# Computed Mutations in a Three-Helix Minibinder Against a Glutaredoxin Domain

Trp14 was the most distinctive residue of the target site: a large, exposed aromatic ring in a loop, next to Cys15. The target was a glutaredoxin domain-containing protein from Chloroflexota; glutaredoxins are small redox proteins that work through active-site cysteines. Around Trp14 lay a strongly charged surface, with Asp17, Lys19, Arg20 and Arg23 on a helix and Asp38, Arg55 and Glu70 in loops.

Target sequence: MEYSKTITVYGADWCSDCKRSKRVLDSRHIEYVWIDIDNNASALETVKSLNQGKRVLPTIVFPDGDVLVEPTDSELSSKL

The binder was a 78-residue minibinder that met this site with its first two helices.

Starting design: SREEILNYLNDLIKGFKESLDKMKKDPELAKIIAAYEVRKGKKVLKIAKKQGDKKIIKLAKKLIKAAKKALKEILANQ

The two are predicted to dock like this:
Amino acid sequence: MEYSKTITVYGADWCSDCKRSKRVLDSRHIEYVWIDIDNNASALETVKSLNQGKRVLPTIVFPDGDVLVEPTDSELSSKL
Amino acid sequence: SREEILNYLNDLIKGFKESLDKMKKDPELAKIIAAYEVRKGKKVLKIAKKQGDKKIIKLAKKLIKAAKKALKEILANQ
């Protein structure tokens, strides 16, 4: 499986942890793709496949294939 | 800190209230949202109990109960 050249964030507007992760990325001026699972059943299935069947947000996919699930701000920052 | 936990809890509550219309329109999404709010509310509750903060304890319990009730009512109307 080839991954995107940019960071992809799967989340939702009601998700407080997703908003925190977006703020970390925005403050660092990191380019990322935001995928809202609310209107995207395919995206939800992708999240589940990346998280051993669990629908946990945010799920953040890096260009190298690493995946962070519900990272703390420190965990996310360490990958940037 | 107590302030950070309260701010996080208030954001959870705001997100839940803002999502109620989406939950009513999409019961599968409602399951996801309610599970998220209950799980995170329980995390806040655990911290608040360690701190002995009765106000945050009460507010976290209220969020958890509201999320469960909203889901139950939505699923009952399917």

In the starting design, binder residues Ser19, Ile32, Ile33 and Tyr36 lay against Trp14. Around them, Tyr8 and Asp11 reached the target's helix, Lys22 paired with Asp38, and Arg39 and Lys40 formed salt bridges with Glu70, Lys40 also with Asp17. All structures and binding changes reported here were predicted by a computational model; none was measured.

## 1. Ile33 to Glu and Tyr36 to Ile

The design combined two helix 2 mutations, Ile33 to Glu and Tyr36 to Ile, and was predicted to be strongly deleterious. Ile33 had rested on Trp14. Tyr36 had covered Trp14 and Cys15 and hydrogen-bonded to Asp17 and to the backbone of Ser16 and Asp17. The model could not place the new complex reliably, so any new contacts are unknown. A likely reason is that isoleucine, having no polar group in its side chain, could not replace the tyrosine's hydrogen bonds. The working design stayed unchanged.

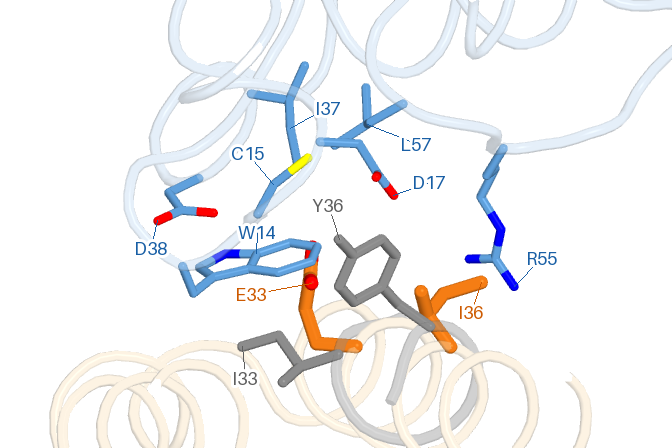
Tyr36 to Ile and Ile33 to Glu near target residues Trp14, Cys15 and Asp17, with old side chains gray, new ones orange and target residues blue; the variant is laid onto the earlier pose. In every panel, a dashed line is a polar contact in that particular model; the discussion ignores those that don't recur across predictions.

## 2. Ile33 to Leu and Arg39 to Leu

Ile33 to Leu was joined by Arg39 to Leu, also on helix 2. The design underperformed the working design in silico by a wide margin. Ile33 had contacted Trp14, and Arg39 had formed a salt bridge with the target's Glu70. No trustworthy placement came out for the variant. Leucine carries no charge, so loss of the Glu70 salt bridge probably contributed, though the two mutations were not separated. Neither was kept.

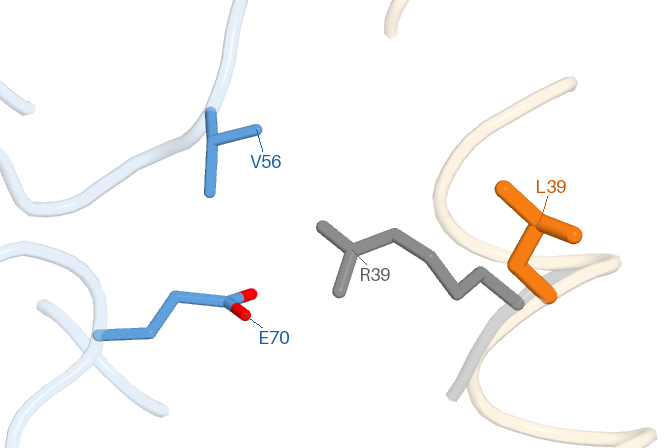
Arg39 to Leu near target residues Val56 and Glu70, with the variant laid onto the earlier pose.

## 3. Leu29 to Ile and Lys40 to Phe

With Leu29 to Ile and Lys40 to Phe, both on helix 2, the design was expected to hurt binding badly. Leu29 had sat against Asp38, while Lys40 had bridged two target acids, Asp17 and Glu70. The model was unsure how the altered binder would sit. Phenylalanine has no positive charge to offer those acids, which is the plainer of the possible reasons. The working design was retained.

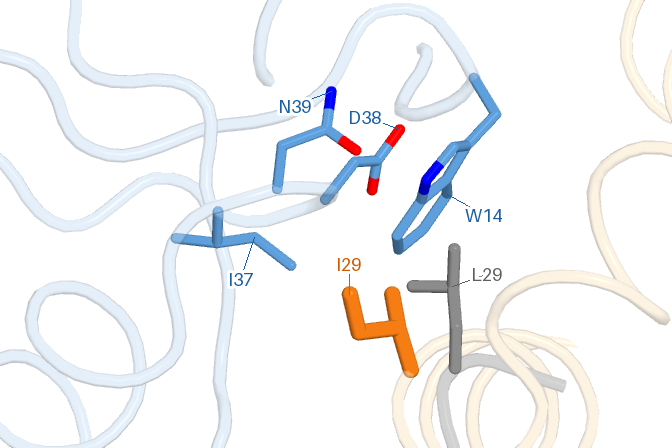
Leu29 to Ile near target residues Trp14, Ile37, Asp38 and Asn39, with the variant laid onto the earlier pose.

## 4. Ile5 to Thr and Asn7 to Asp

This design changed two helix 1 residues without steady target contacts, Ile5 to Thr and Asn7 to Asp. It came out ahead in the prediction and became the working design. Thr5 still made no steady contact, and Asp7 only grazed Arg20. Nearby, Tyr8 now lay against Arg20, and Asp11 exchanged its Lys19 salt bridge and Ser16 hydrogen bond for a salt bridge with Arg20. Added negative charge near Arg20 may have helped, but the pair was tested only together.

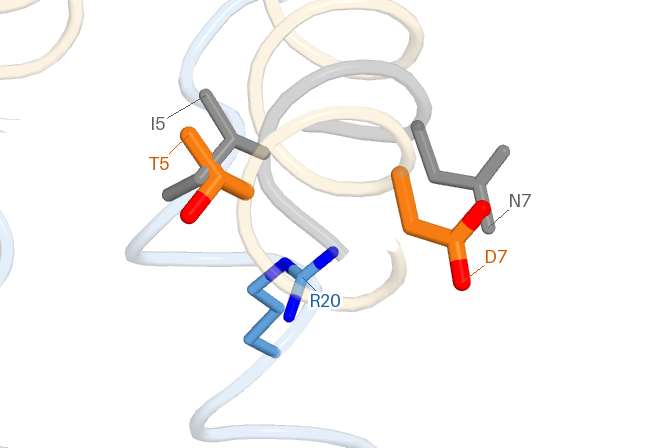
Asn7 to Asp and Ile5 to Thr near target residue Arg20.

## 5. Gly15 to Asn and Leu63 to Phe

Gly15 to Asn on helix 1 was paired with Leu63 to Phe on helix 3, and the design was predicted to be highly advantageous. It became the new working design. Gly15 had made only slight contact with Trp14. Asn15 hydrogen-bonded to the backbone of Trp14 and to Lys19, and rested on Ser16. Residue 63 touched the target neither before nor after. Asp7 now formed a salt bridge with Arg20 and Leu29 reached Trp14, while Ser19 lost its contact with Trp14 and Lys22 its salt bridge with Asp38. The polar side chain at 15 plausibly suited this polar patch, though a contribution from Phe63 cannot be excluded.

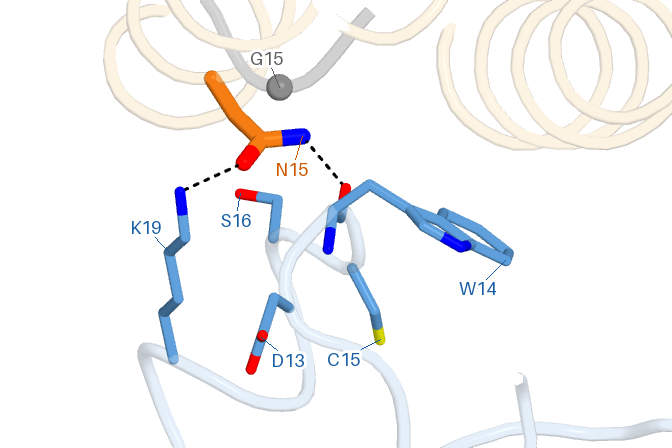
Gly15 to Asn near target residues Trp14, Ser16 and Lys19.

## 6. Asp11 to Lys and Tyr36 to Gln

Asp11 to Lys on helix 1 and Tyr36 to Gln on helix 2 together were predicted to be severely damaging. In the working design, Asp11 formed salt bridges with Arg20 and Arg23, and Tyr36 held Trp14, Cys15 and Asp17. The variant's placement was too uncertain to read. Lysine would bring positive charge towards two arginines, a probable source of repulsion, but the share of each mutation is unknown. Both were dropped.

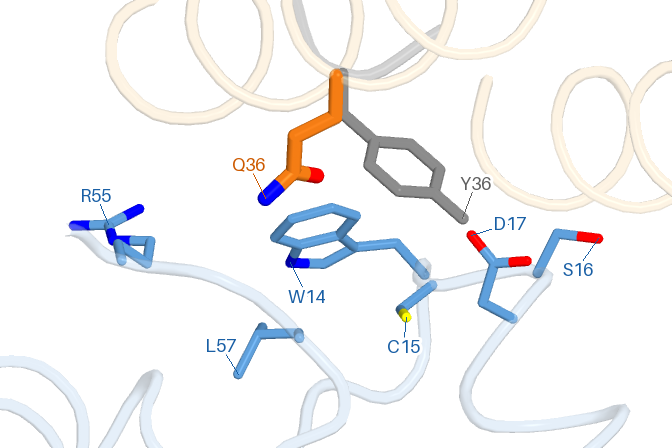
Tyr36 to Gln near target residues Trp14, Cys15, Ser16 and Asp17, with the variant laid onto the earlier pose.

## 7. Ile32 to Val and Lys43 to Tyr

Two helix 2 mutations, Ile32 to Val and Lys43 to Tyr, gave a design that fell far behind in the prediction. Ile32 had nestled against Trp14 and Arg55; Lys43 had no steady target contact. The model offered no dependable arrangement for the new pair. Valine is slightly smaller than isoleucine and may have covered Trp14 less well, yet that seems a modest change for so large a loss. The contacts do not settle the cause, and the working design stood.

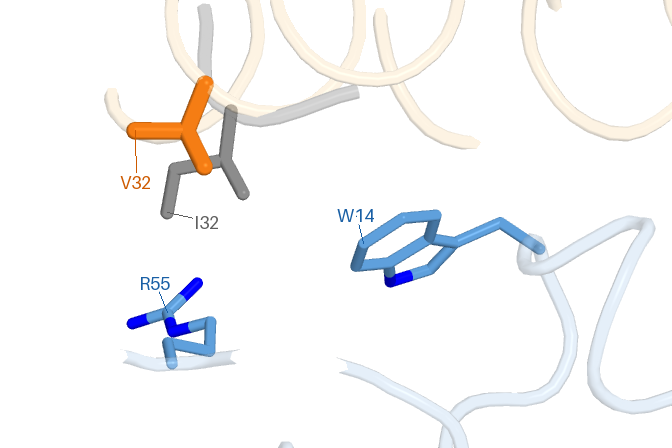
Ile32 to Val near target residues Trp14 and Arg55, with the variant laid onto the earlier pose.

## 8. Leu12 to Tyr and Ser19 to Leu

Leu12 to Tyr and Ser19 to Leu enlarged or altered two helix 1 side chains, and the design was expected to be much worse. Both original residues made only light contact, Leu12 with Ser16 and Ser19 with Trp14. No reliable pose emerged for the variant. Extra bulk at a close-fitting surface is one possible reason, but the earlier contacts were too slight to explain the size of the loss. The mutations were not carried forward.

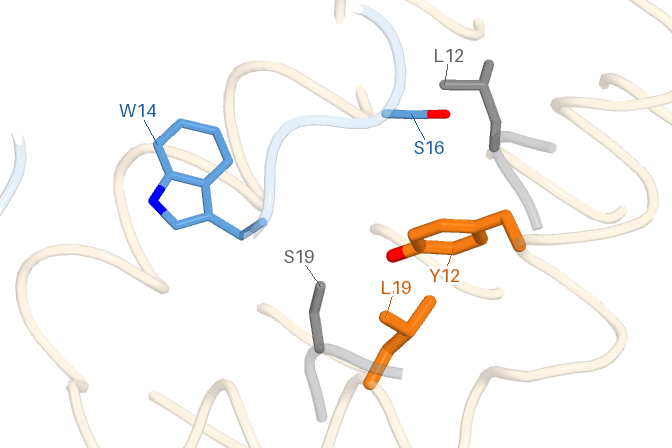
Ser19 to Leu and Leu12 to Tyr near target residues Trp14 and Ser16, with the variant laid onto the earlier pose.

## 9. Arg39 to Tyr

Arg39 to Tyr, tested alone on helix 2, was predicted to be strongly deleterious. Arg39 had paired with Glu70. Tyr39 instead lay against the target's Val69, and the whole binder shifted. On helix 1, Asp7 and Tyr8 lost their contacts with Arg20, and Asp11 lost its salt bridge with Arg23. Tyrosine cannot replace arginine's positive charge opposite Glu70, which probably explains at least part of the loss. Arg39 stayed in the working design.

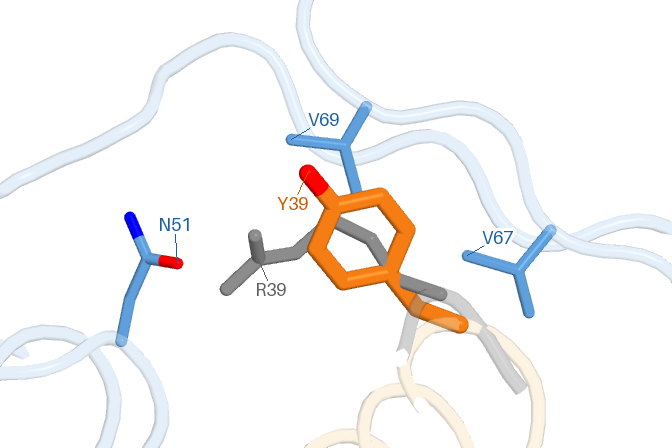
Arg39 to Tyr near target residues Asn51, Val67 and Val69, with the old binder laid onto the new pose.

## 10. Leu12 to Phe and Lys40 to Met

The design carrying Leu12 to Phe on helix 1 and Lys40 to Met on helix 2 underperformed heavily in silico. Leu12 had brushed Ser16, whereas Lys40 had made salt bridges with Asp17 and Glu70. How the variant would bind could not be predicted with confidence. Methionine is uncharged, so both salt bridges would be lost, a likely but not isolated reason. The working design remained as before.

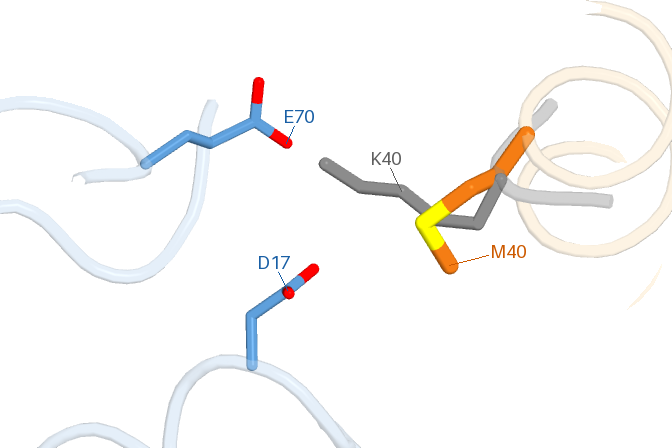
Lys40 to Met near target residues Asp17 and Glu70, with the variant laid onto the earlier pose.

## 11. Asp7 to Gly and Lys40 to Arg

Asp7 to Gly on helix 1 was combined with Lys40 to Arg on helix 2, and the design was predicted to be deleterious, though less drastically than many of the others. Arg40 kept the salt bridges with Asp17 and Glu70. Gly7, with no charged side chain, lost the one with Arg20 and kept only a faint contact there. That loss is the more likely reason, although the mutations were not tested apart. Asp7 and Lys40 were retained.

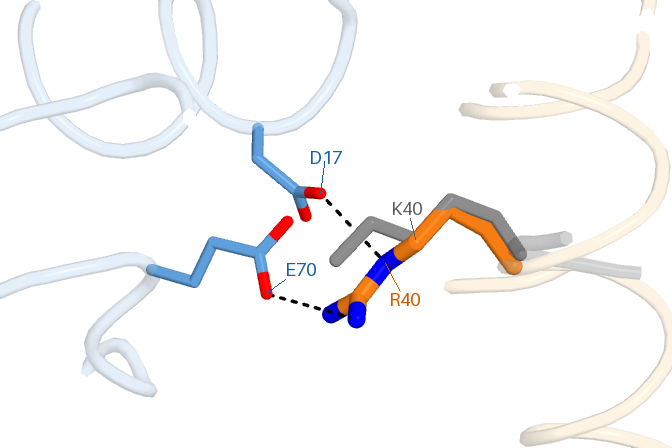
Lys40 to Arg near target residues Asp17 and Glu70.

## 12. Lys40 to Tyr and Lys43 to Tyr

Replacing two helix 2 lysines, Lys40 to Tyr and Lys43 to Tyr, was predicted to be highly damaging. Lys40 had been bound to Asp17 and Glu70 through salt bridges, while Lys43 had no steady contact with the target. The model reached no firm placement. Tyrosine lacks the positive charge that matched the two acids, so the change at 40 probably mattered, with the effect at 43 unresolved. The working design was kept.

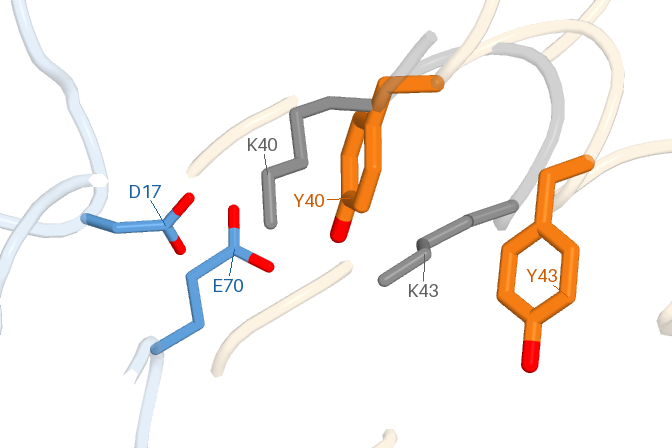
Lys40 to Tyr and Lys43 to Tyr near target residues Asp17 and Glu70, with the variant laid onto the earlier pose.

## 13. Leu12 to Asn and Asn15 to Ile

On helix 1, Leu12 to Asn and Asn15 to Ile produced a design that was expected to hurt binding greatly. Leu12 had only skimmed Ser16. Asn15 had hydrogen-bonded to the Trp14 backbone and Lys19 while resting on Ser16. The new binding arrangement was left unresolved. Isoleucine's side chain cannot hydrogen-bond, which may account for some of the loss. Neither mutation entered the working design.

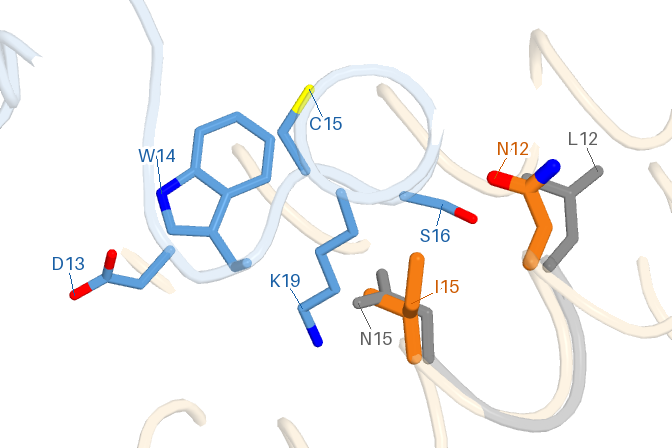
Asn15 to Ile and Leu12 to Asn near target residues Trp14, Ser16 and Lys19, with the variant laid onto the earlier pose.

## 14. Glu37 to Tyr

The single mutation Glu37 to Tyr, on helix 2, was predicted to be beneficial, and the design became the working design. Glu37 had no steady target contact. Tyr37 rested on Ser16 and hydrogen-bonded to the backbone of Trp14 and Ser16. Asn15 exchanged its bond to the Trp14 backbone for one to Ser16 and gained contact with Lys19, while Leu29 left Trp14 and Tyr36 lost its side-chain bond to Asp17. The gain plausibly came from a side chain that offers both an aromatic surface and a polar group.

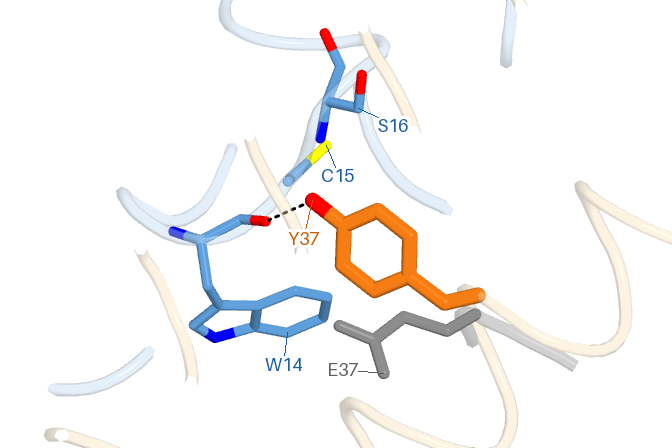
Glu37 to Tyr near target residues Trp14, Cys15 and Ser16.

## 15. Asn15 to Asp

Asn15 to Asp, alone on helix 1, was predicted to be neutral. Asp15 kept the hydrogen bond to Ser16 and the contacts with Ser16 and Lys19, and replaced the hydrogen bond to Lys19 with a salt bridge. The similar size and polarity of the two side chains probably explain the even result. Without a predicted gain, Asn15 stayed in the working design.

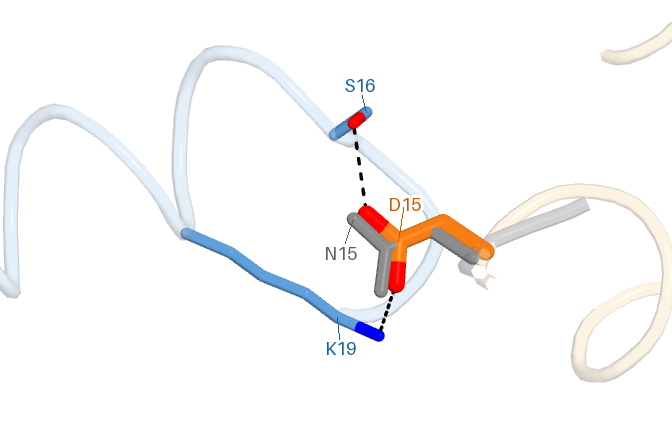
Asn15 to Asp near target residues Ser16 and Lys19.

## 16. Tyr8 to Asp

Tyr8 to Asp on helix 1 came out behind in the prediction by a clear margin. Tyr8 had hydrogen-bonded to Asp17 and lain against Asp17 and Arg20; Asp8 made no steady contact. Asp7 and Asp11 also lost their salt bridges with the target's arginines. Lys22 regained Asp38 and Tyr36 gained contacts, but not enough to compensate. A negative side chain facing Asp17 was probably unfavorable. Tyr8 was retained.

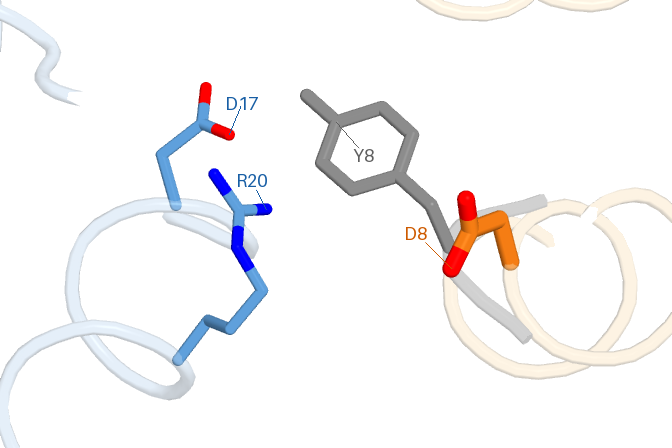
Tyr8 to Asp near target residues Asp17 and Arg20.

## 17. Leu12 to Tyr and Ile33 to Tyr

A design with Leu12 to Tyr on helix 1 and Ile33 to Tyr on helix 2 was predicted to be far worse than the working design. Tyr12 gained contact with Ser16 and Asp17, including a hydrogen bond to Asp17, and Tyr33 still covered Trp14. However, Tyr8 lost Asp17 and bonded to the backbone of Asp73 instead, and Lys22 left Trp14. Bulky Tyr12 may have displaced Tyr8, but the contacts do not fully explain so large a loss. The mutations were set aside.

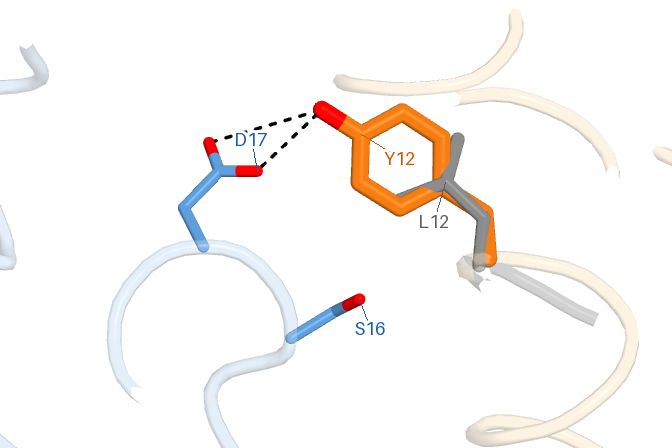
Leu12 to Tyr near target residues Ser16 and Asp17.

## 18. Asp7 to Asn and Asn15 to Leu

Asp7 to Asn and Asn15 to Leu, both on helix 1, made a design that was predicted to be strongly deleterious. Asp7 had formed a salt bridge with Arg20, and Asn15 had hydrogen-bonded to Ser16 and Lys19. The model could not settle the variant's position. Asparagine is neutral and leucine nonpolar, so both sets of polar contacts were probably weakened, in proportions that remain unknown. The working design was unchanged.

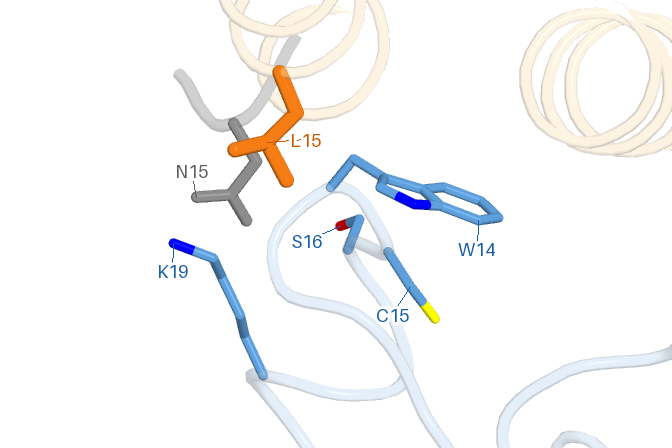
Asn15 to Leu near target residues Trp14, Cys15, Ser16 and Lys19, with the variant laid onto the earlier pose.

## The best design and what the target favors

The best design overall was the one that introduced Tyr37. It also carried Thr5, Asp7, Asn15 and Phe63, and was predicted to be far better than the starting design.

Final design: SREETLDYLNDLIKNFKESLDKMKKDPELAKIIAAYYVRKGKKVLKIAKKQGDKKIIKLAKKFIKAAKKALKEILANQ

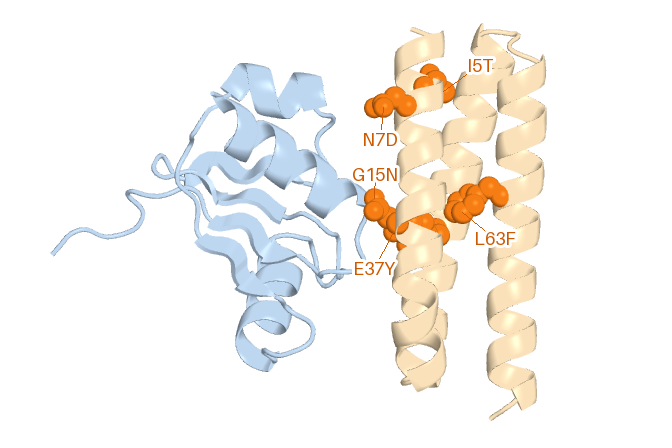
The whole final complex, with the target pale blue, the binder pale orange and the side chains that differ from the starting design shown as orange spheres.

The predictions favor a binder that covers Trp14 and matches the charges around it. On helix 2, Ile32, Ile33 and Tyr36 form the cover. Every replacement tried there fell far behind, but always alongside a second mutation, so the need for these exact side chains is likely rather than proven. Tyr37 has firmer support: tested alone, it was predicted to help by adding contacts at Ser16 and the nearby backbone.

Opposite Glu70, position 39 should be arginine; tyrosine alone was predicted to be strongly damaging, and leucine failed in a pair. Position 40 appears to need a positive charge facing Asp17 and Glu70. Arginine preserved both salt bridges, while designs with phenylalanine, methionine or tyrosine there did much worse, each with a partner mutation.

On helix 1, acids at positions 7 and 11 suit Arg20 and Arg23, though neither position was tested alone. Tyr8 is worth keeping beside Asp17, where aspartate was predicted to hurt. Position 15 favors a small polar side chain: asparagine and aspartate were predicted to be equivalent, while isoleucine and leucine appeared only in failing pairs. Leu12 is best left alone, since every design that changed it did far worse, for reasons its slight contacts do not explain.

The main things to avoid are nonpolar side chains where the target offers charged or hydrogen-bonding partners, and binder charges that match the target's own.